# Mutating a minibinder against a Seminavis robusta transcription factor

The target is a transcription factor from Seminavis robusta, possibly a single domain of it.

Target sequence: MSNPSRAQEPAIRLPPTISLCIDAQRQRFPGLLHMVLSRASSGIDPDTEAIVSFQDHGRAFRIHNQEQFCERVLPVLFLEAMSWNDFLEQLRRFGFRRLTNAGPDQGAFYHLHFSHHQPQLAEHIVYNETEIAPLDRPGPNLALIHPTP

Starting binder: MSKAVEEVMKKFPDEPPGKAIKLIAEASENGKNEDLKYYKELLSHHIAYLEEVLEKVEKAAKEKNSEELKEKAEKYRKYLDALKELYEKVEKKL

This is the structural model for those sequences.
Amino acid sequence: MSNPSRAQEPAIRLPPTISLCIDAQRQRFPGLLHMVLSRASSGIDPDTEAIVSFQDHGRAFRIHNQEQFCERVLPVLFLEAMSWNDFLEQLRRFGFRRLTNAGPDQGAFYHLHFSHHQPQLAEHIVYNETEIAPLDRPGPNLALIHPTP
Amino acid sequence: MSKAVEEVMKKFPDEPPGKAIKLIAEASENGKNEDLKYYKELLSHHIAYLEEVLEKVEKAAKEKNSEELKEKAEKYRKYLDALKELYEKVEKKL
Repeated sequence: MSNPSRAQEPAIRLPPTISLCIDAQRQRFPGLLHMVLSRASSGIDPDTEAIVSFQDHGRAFRIHNQEQFCERVLPVLFLEAMSWNDFLEQLRRFGFRRLTNAGPDQGAFYHLHFSHHQPQLAEHIVYNETEIAPLDRPGPNLALIHPTP
Repeated sequence: MSKAVEEVMKKFPDEPPGKAIKLIAEASENGKNEDLKYYKELLSHHIAYLEEVLEKVEKAAKEKNSEELKEKAEKYRKYLDALKELYEKVEKKL
């Protein structure tokens, strides 16, 4: 798209169409994701719950069916064409991790500010363009975060 | 079904905004009040997103005199109109 003979014009300072959408998406995605997952985990929509849901403790979520997630959920989350790998990269840039911890949360997606029971925390999830950690990492032991008497 | 929703369903049913509109329209047709409240909120998120994006794309299209951006703005306008009409339909059922 870039053309050196046109780089100095005011219109060239504006990014491509995809770049024009980025700021709006950064602000809205975490809240939208939370809203979709909360409905999926509510028991009202068992078809979506079979595709994606929060873990019982509410501090991570699991995608149970990748193909149906891409077909039925991704179009509601993103208004751009989005592959599974594109989705994983977006989660990574938002600071989510896919837990490598042994046990029931292995493979679930976690973010410190993404909690089923505290939806307002999602406002603190930020999009990172640089120095992005790998997606697959260990996280806290979520079975021990909320001790049971 | 409204005229704007029908146009999007005919022309762009499998693109992400059109696919979302199709999924929501189908789900809300048979939905109960709790489902309708969810879809109303979901549509509100998408309307706000597209209003912001469309404003930026329309401004860029005019400043650059770009046919590509103008065509994209027209397409986004159709999506936004469809989302607003679907929002109104869902709201009336509540």

Every structure and every change in binding described here comes from computation, not from measurement.

## Helix 3 against the target's Met35 and Arg39

The first design makes three mutations in the binder, Lys19→Leu, Tyr38→Gln and Glu63→Ala, and its predicted binding is much weaker than that of the start. Tyr38, on helix 3, lies against the target's Met35 and Arg39, whereas glutamine keeps only Arg39. Position 19 touches target Pro75 either way, and position 63 has no lasting contact. Losing the ring at 38 is a plausible cause, though the mutations are not separated. The start remains the running best.

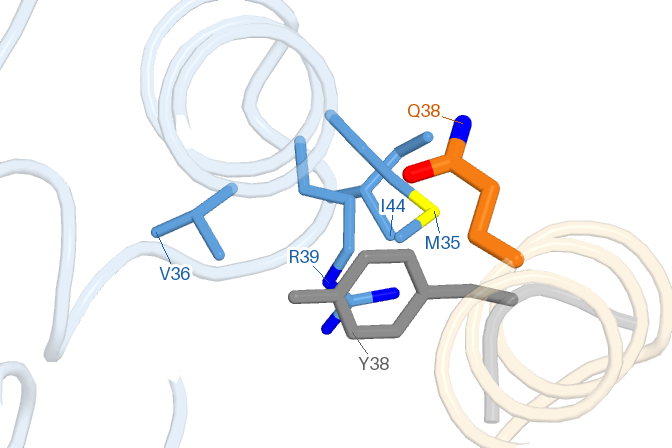
Tyr38→Gln, with the old side chain in gray, the new one in orange, and target residues including Met35 and Arg39 in blue. Here and below, any dashes link polar atoms that lie close in one sampled model; the discussion ignores those that don't recur across predictions.

Glu41→Pro, Leu42→Lys and Lys72→Gln together rank far worse. In the running best, Glu41 and Leu42 both rest on target Met35, Leu42 also meets target Val76, and Lys72 touches target Thr17. The mutant cannot be placed reliably, so its contacts are unknown. Proline may disrupt helix 3, and lysine would bring a charge onto a nonpolar patch.

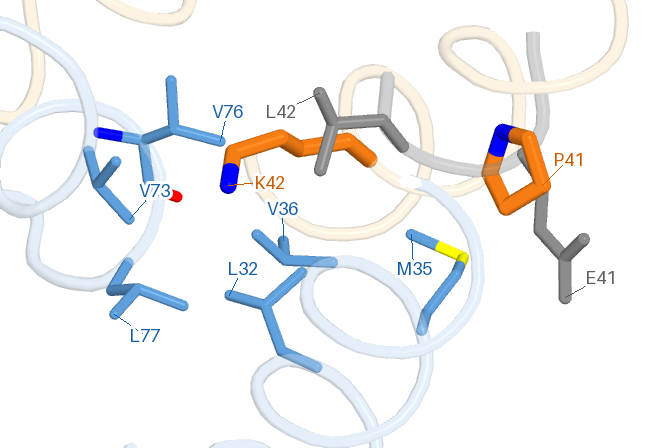
Leu42→Lys and Glu41→Pro, overlaid on the earlier pose near target Leu32, Met35 and Val76.

On its own, Tyr38→Asn is predicted to weaken binding. Asparagine keeps target Met35 but loses Arg39, and the binder shifts, trading several contacts elsewhere: its Leu42, for example, moves from target Val76 to Leu32. A short polar side chain seems unable to span the two target residues as tyrosine does.

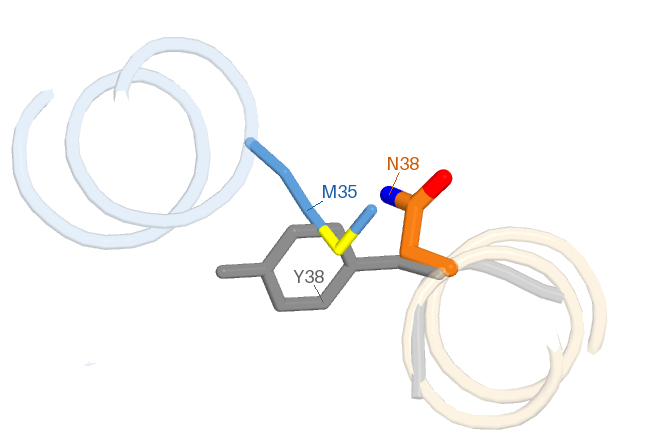
Tyr38→Asn beside target Met35, with the old binder overlaid on the new pose.

Combining Tyr38→Leu, Glu68→Ala and Tyr76→Arg is predicted to destabilize the complex greatly, and no trustworthy pose emerges. Glu68 has no regular partner on the target, so suspicion falls on the two tyrosines. The design gives up both the ring over target Met35 and Arg39 and the side chain on helix 4 that hydrogen-bonds to target Glu80.

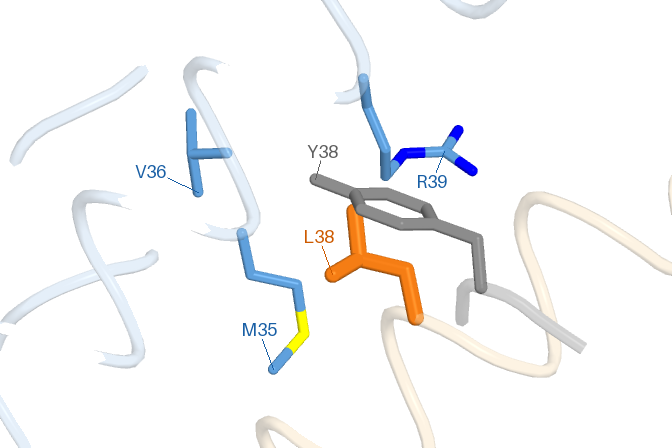
Tyr38→Leu with target Met35, Val36 and Arg39.

## Around the target's Val76 and Arg72

With Leu42→Tyr alone, predicted binding is weaker. Leucine sits against the target's Met35 and Val76; tyrosine lies on Met35 and Leu32 and hydrogen-bonds to the Val76 backbone. Other contacts appear, including a salt bridge from binder Lys75 to target Glu80, while binder Pro17 leaves target Leu79. These contacts do not explain the decline, though the larger, more polar ring may fit less comfortably.

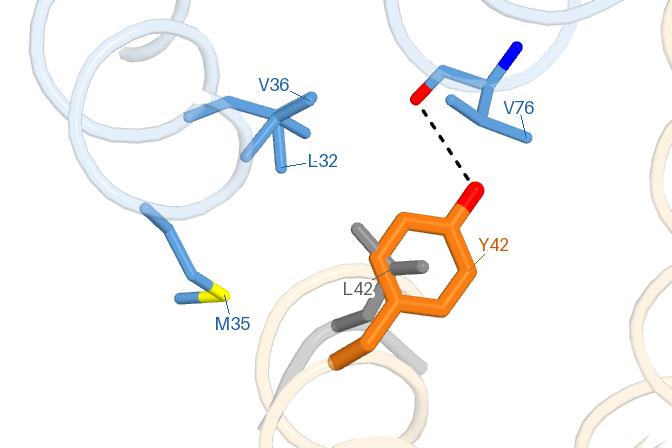
Leu42→Tyr among target Leu32, Met35, Val36 and Val76.

Leu23→Phe, on helix 2, ranks about level with the running best and is not kept. Both side chains lean on target Arg72, so the aromatic ring apparently offers nothing beyond what leucine provides.

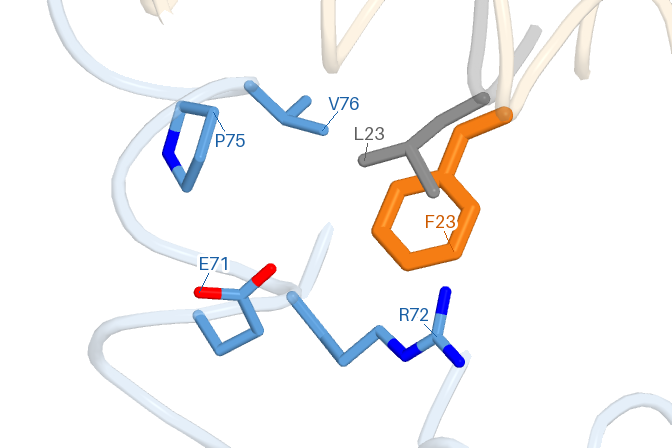
Leu23→Phe near target Arg72, Pro75 and Val76.

The next design carries Ala20→Leu, His46→Tyr and Tyr76→Leu, and it ranks far worse. Binder Ala20 and His46 both touch target Val76, and the histidine also hydrogen-bonds to its backbone. Enlarging both could crowd that spot, while leucine at binder position 76 cannot keep the hydrogen bond to target Glu80. Without a dependable pose for the mutant, these remain inferences.

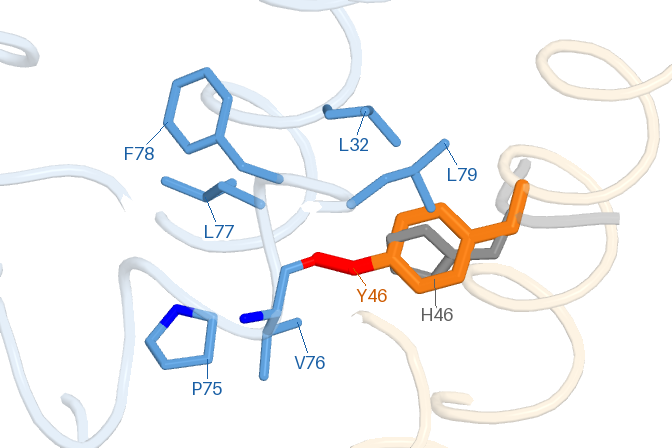
His46→Tyr with target Leu32 and the stretch from Pro75 to Leu79.

Leu42→Tyr, now joined by Glu52→Arg and Lys56→Tyr, is predicted to weaken binding sharply. Tyr42 again bonds to the backbone of target Val76, and Tyr56 settles on target Leu20 and Cys21. Arg52, however, loses the glutamate's salt bridge to target Arg28 and only grazes the surface. The decline exceeds that of Leu42→Tyr alone, and reversing the charge near an arginine is a likely contributor.

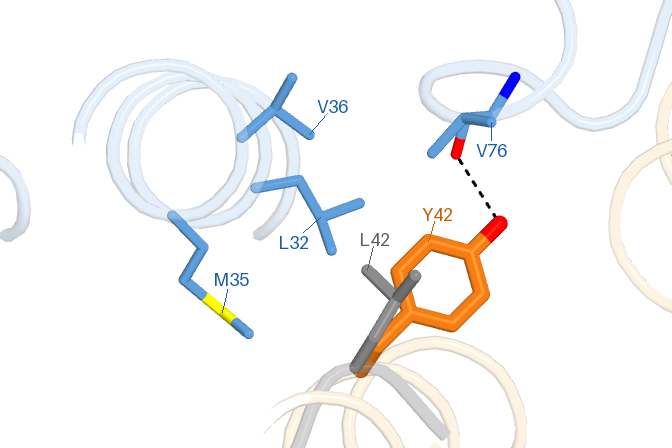
Leu42→Tyr in the triple mutant, with target Leu32, Met35 and Val76.

## Between the target's Ala24, Arg28 and Leu79

The single mutation Tyr49→Phe is predicted to strengthen binding. The ring keeps the same target partners: Ala24, Gln25, Arg28 and Leu79. Elsewhere, binder Pro16 gains target Phe78, binder His46 gains target Leu32, and binder Lys75 pairs with target Glu80, although Pro17 loosens from target Leu79. Perhaps the hydroxyl is costly to bury here, and removing it lets the binder settle. This design becomes the running best.

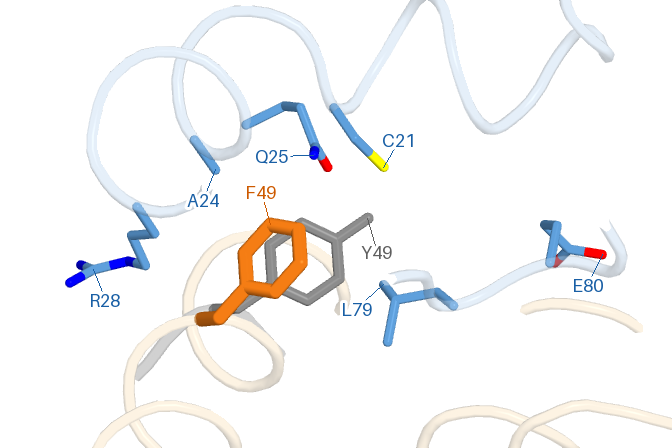
Tyr49→Phe among target Ala24, Gln25, Arg28 and Leu79.

Adding Pro16→Lys, Tyr38→Val and Val53→Ile makes predicted binding much weaker and leaves the pose uncertain. In the running best, Pro16 nestles against the target's Pro75 and its loop from Phe78 to Ala81, while Val53 touches target Cys21 and Leu79. A long, charged lysine may suit that loop poorly, and valine lacks the reach of Tyr38, but no single mutation can be blamed.

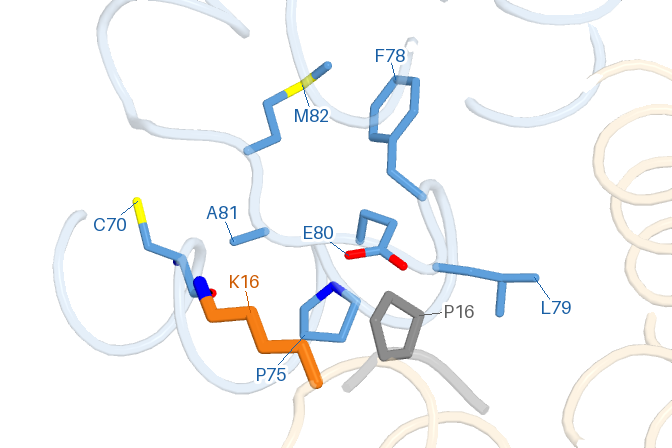
Pro16→Lys beside target Pro75, Phe78, Leu79, Glu80 and Ala81.

A design with Pro17→Met, Phe49→Tyr and Tyr76→Leu ranks worse. Met17 makes firmer contact with target Leu79 than proline does, but Leu76 loses the tyrosine's hold on target Leu79 and Glu80. Position 49 also returns to the less favored ring, which here misses target Gln25. Those losses probably outweigh anything methionine adds.

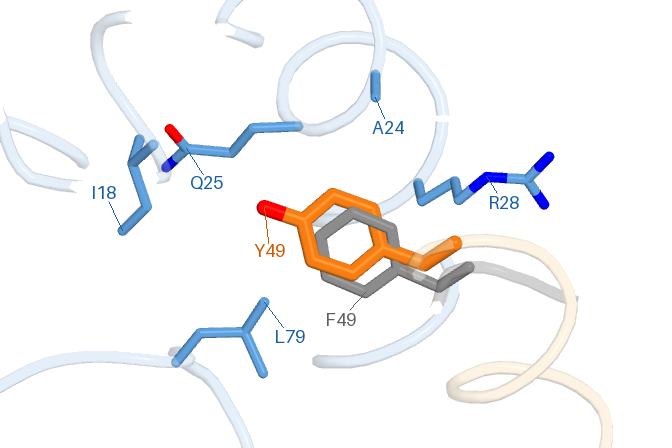
Phe49→Tyr with target Ala24, Gln25, Arg28 and Leu79.

Together, Pro17→Phe, Leu23→Lys and Val53→Ala are predicted to stabilize the complex. Phe17 rests on target Leu79, which proline only brushes, while Lys23 eases away from target Arg72 and Ala53 has just a light touch on target Ala24 and Leu79. Binder Ala20, His45 and Ala48 gain target Pro75, Gly31 and Arg28, respectively, as Pro16 gives up much of the loop. A larger residue at 17 and a smaller one at 53 may seat target Leu79 better, though neither is tested alone. All three mutations join Phe49 in the running best.

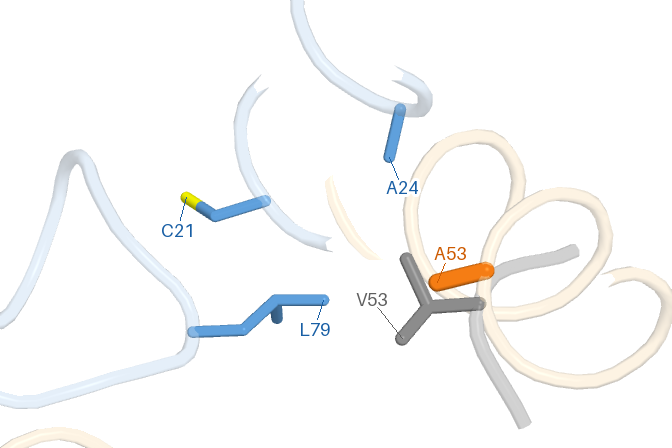
Val53→Ala near target Cys21, Ala24 and Leu79.

## Along the binding face of helix 3

Predicted binding is weaker with Met9→Glu, Tyr38→Phe and Lys64→Glu. Phe38 keeps the target's Met35 and Arg39 and adds Val36, while binder His45 loses target Gly31. Positions 9 and 64 have no persistent target contact before or after. The contacts leave the result largely unexplained: the missing hydroxyl could matter, as could the effect of two new glutamates on the binder's fold or charge.

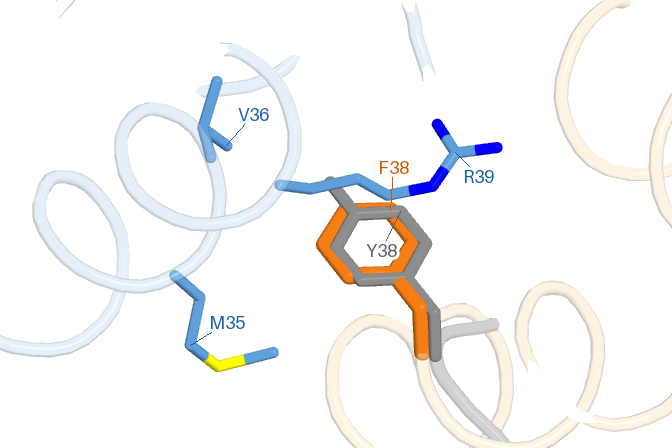
Tyr38→Phe against target Met35, Val36 and Arg39.

Ala48→Met leaves predicted binding essentially unchanged. Methionine touches target Arg28 just as alanine does, and binder His45 slips off target Gly31. The longer side chain finds no new partner, and the running best keeps alanine.

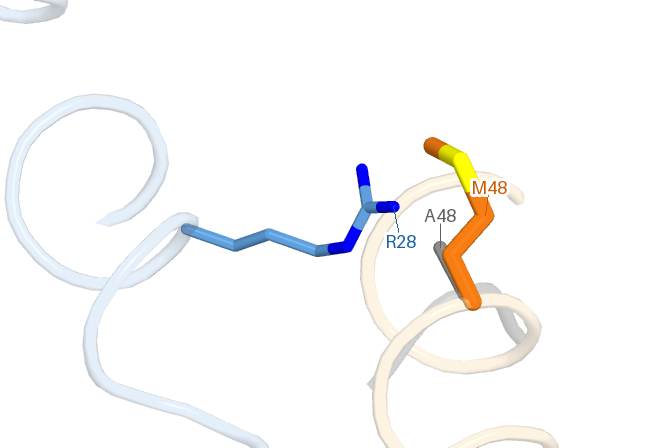
Ala48→Met beside target Arg28.

With Phe49→Trp, Lys56→Leu and Lys72→Gln, the design ranks about the same as the running best. Tryptophan retains the target's Gln25, Arg28 and Leu32 and extends to Ala24, Leu77, Phe78 and Leu79. Meanwhile, Leu56 loosens from target Asp23, and Gln72 loses the lysine's hydrogen bond to target Thr17 and salt bridge to target Glu80. Gains and losses might cancel, or each might matter little.

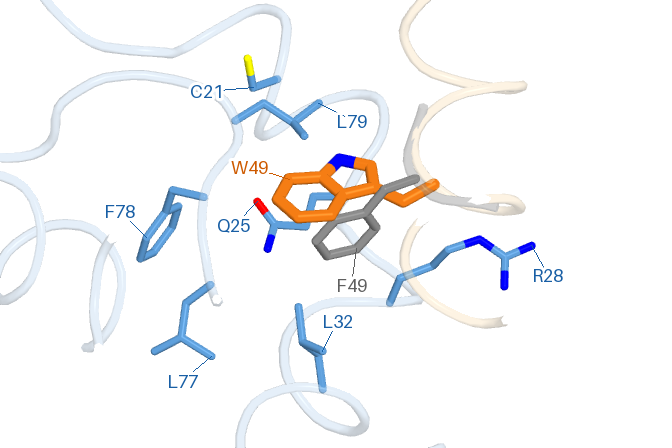
Phe49→Trp in the triple mutant, with target Gln25, Arg28, Leu32 and Leu79.

Phe49→Trp by itself also makes no appreciable difference to predicted binding. The larger ring makes the same broad set of contacts, so touching more residues does not by itself improve a design. The comparison further suggests that replacing Lys56 and Lys72 costs little, at least alongside tryptophan. Phe49 stays.

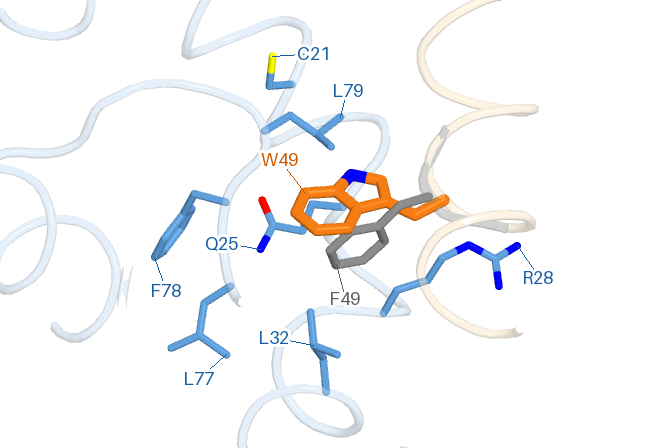
Phe49→Trp alone, with target Arg28, Leu32, Leu77, Phe78 and Leu79.

Asp35→Trp, Tyr38→Val and Glu41→Ile are predicted to destabilize the complex severely. The original residues form a cluster, with Asp35 making a salt bridge to target Arg39, Glu41 lying on target Met35, and Tyr38 spanning both. The mutant has no reliable placement, but nonpolar replacements cannot supply the charge pair, and the branched valine and isoleucine may also strain the helix.

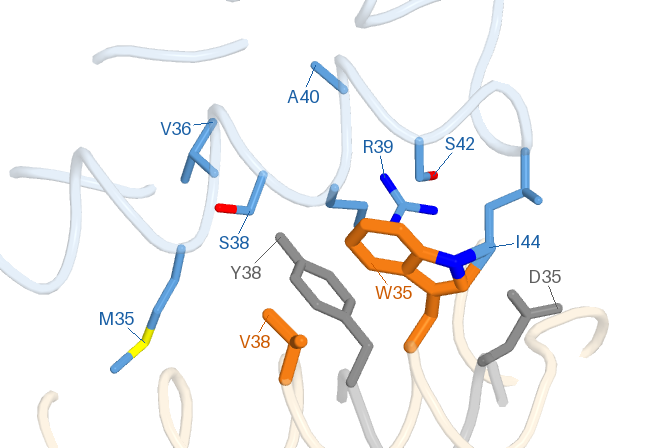
Asp35→Trp and Tyr38→Val near target Met35, Arg39 and Ile44.

## The whole interface

The best design overall carries Pro17→Phe, Leu23→Lys, Tyr49→Phe and Val53→Ala. It ranks far better than the start, and its interface is predicted with confidence.

Final binder: MSKAVEEVMKKFPDEPFGKAIKKIAEASENGKNEDLKYYKELLSHHIAFLEEALEKVEKAAKEKNSEELKEKAEKYRKYLDALKELYEKVEKKL

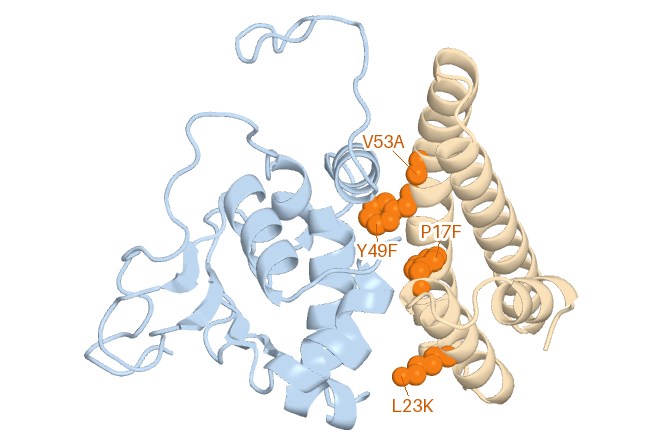
The final complex, with the target in pale blue, the binder in pale orange, and side chains that differ from the start as orange spheres.

The predictions favor a binder whose helix 3 lays nonpolar side chains between two salt bridges, from Asp35 to target Arg39 and from Glu52 to target Arg28. Tyrosine is preferred at 38, across target Met35 and Arg39; every design replacing it ranks lower, although only asparagine is tested alone. Leucine does better than tyrosine at 42. At 49, phenylalanine does better than tyrosine, and tryptophan adds nothing further.

Around the target's Val76, Leu79 and Glu80, the favored binder keeps compact Pro16 and Ala20 and the hydrogen bonds of His46 and Tyr76. It also has phenylalanine at 17 together with lysine at 23 and alanine at 53. The evidence for all of these comes from combined mutations. Extra bulk at 23 or 48 is tolerated without predicted gain.

Also judging from combined mutations, the predictions argue against a proline within helix 3, a charge at 16 or 42, crowding around target Val76, and removal of the acidic side chains that face the target's Arg28 and Arg39.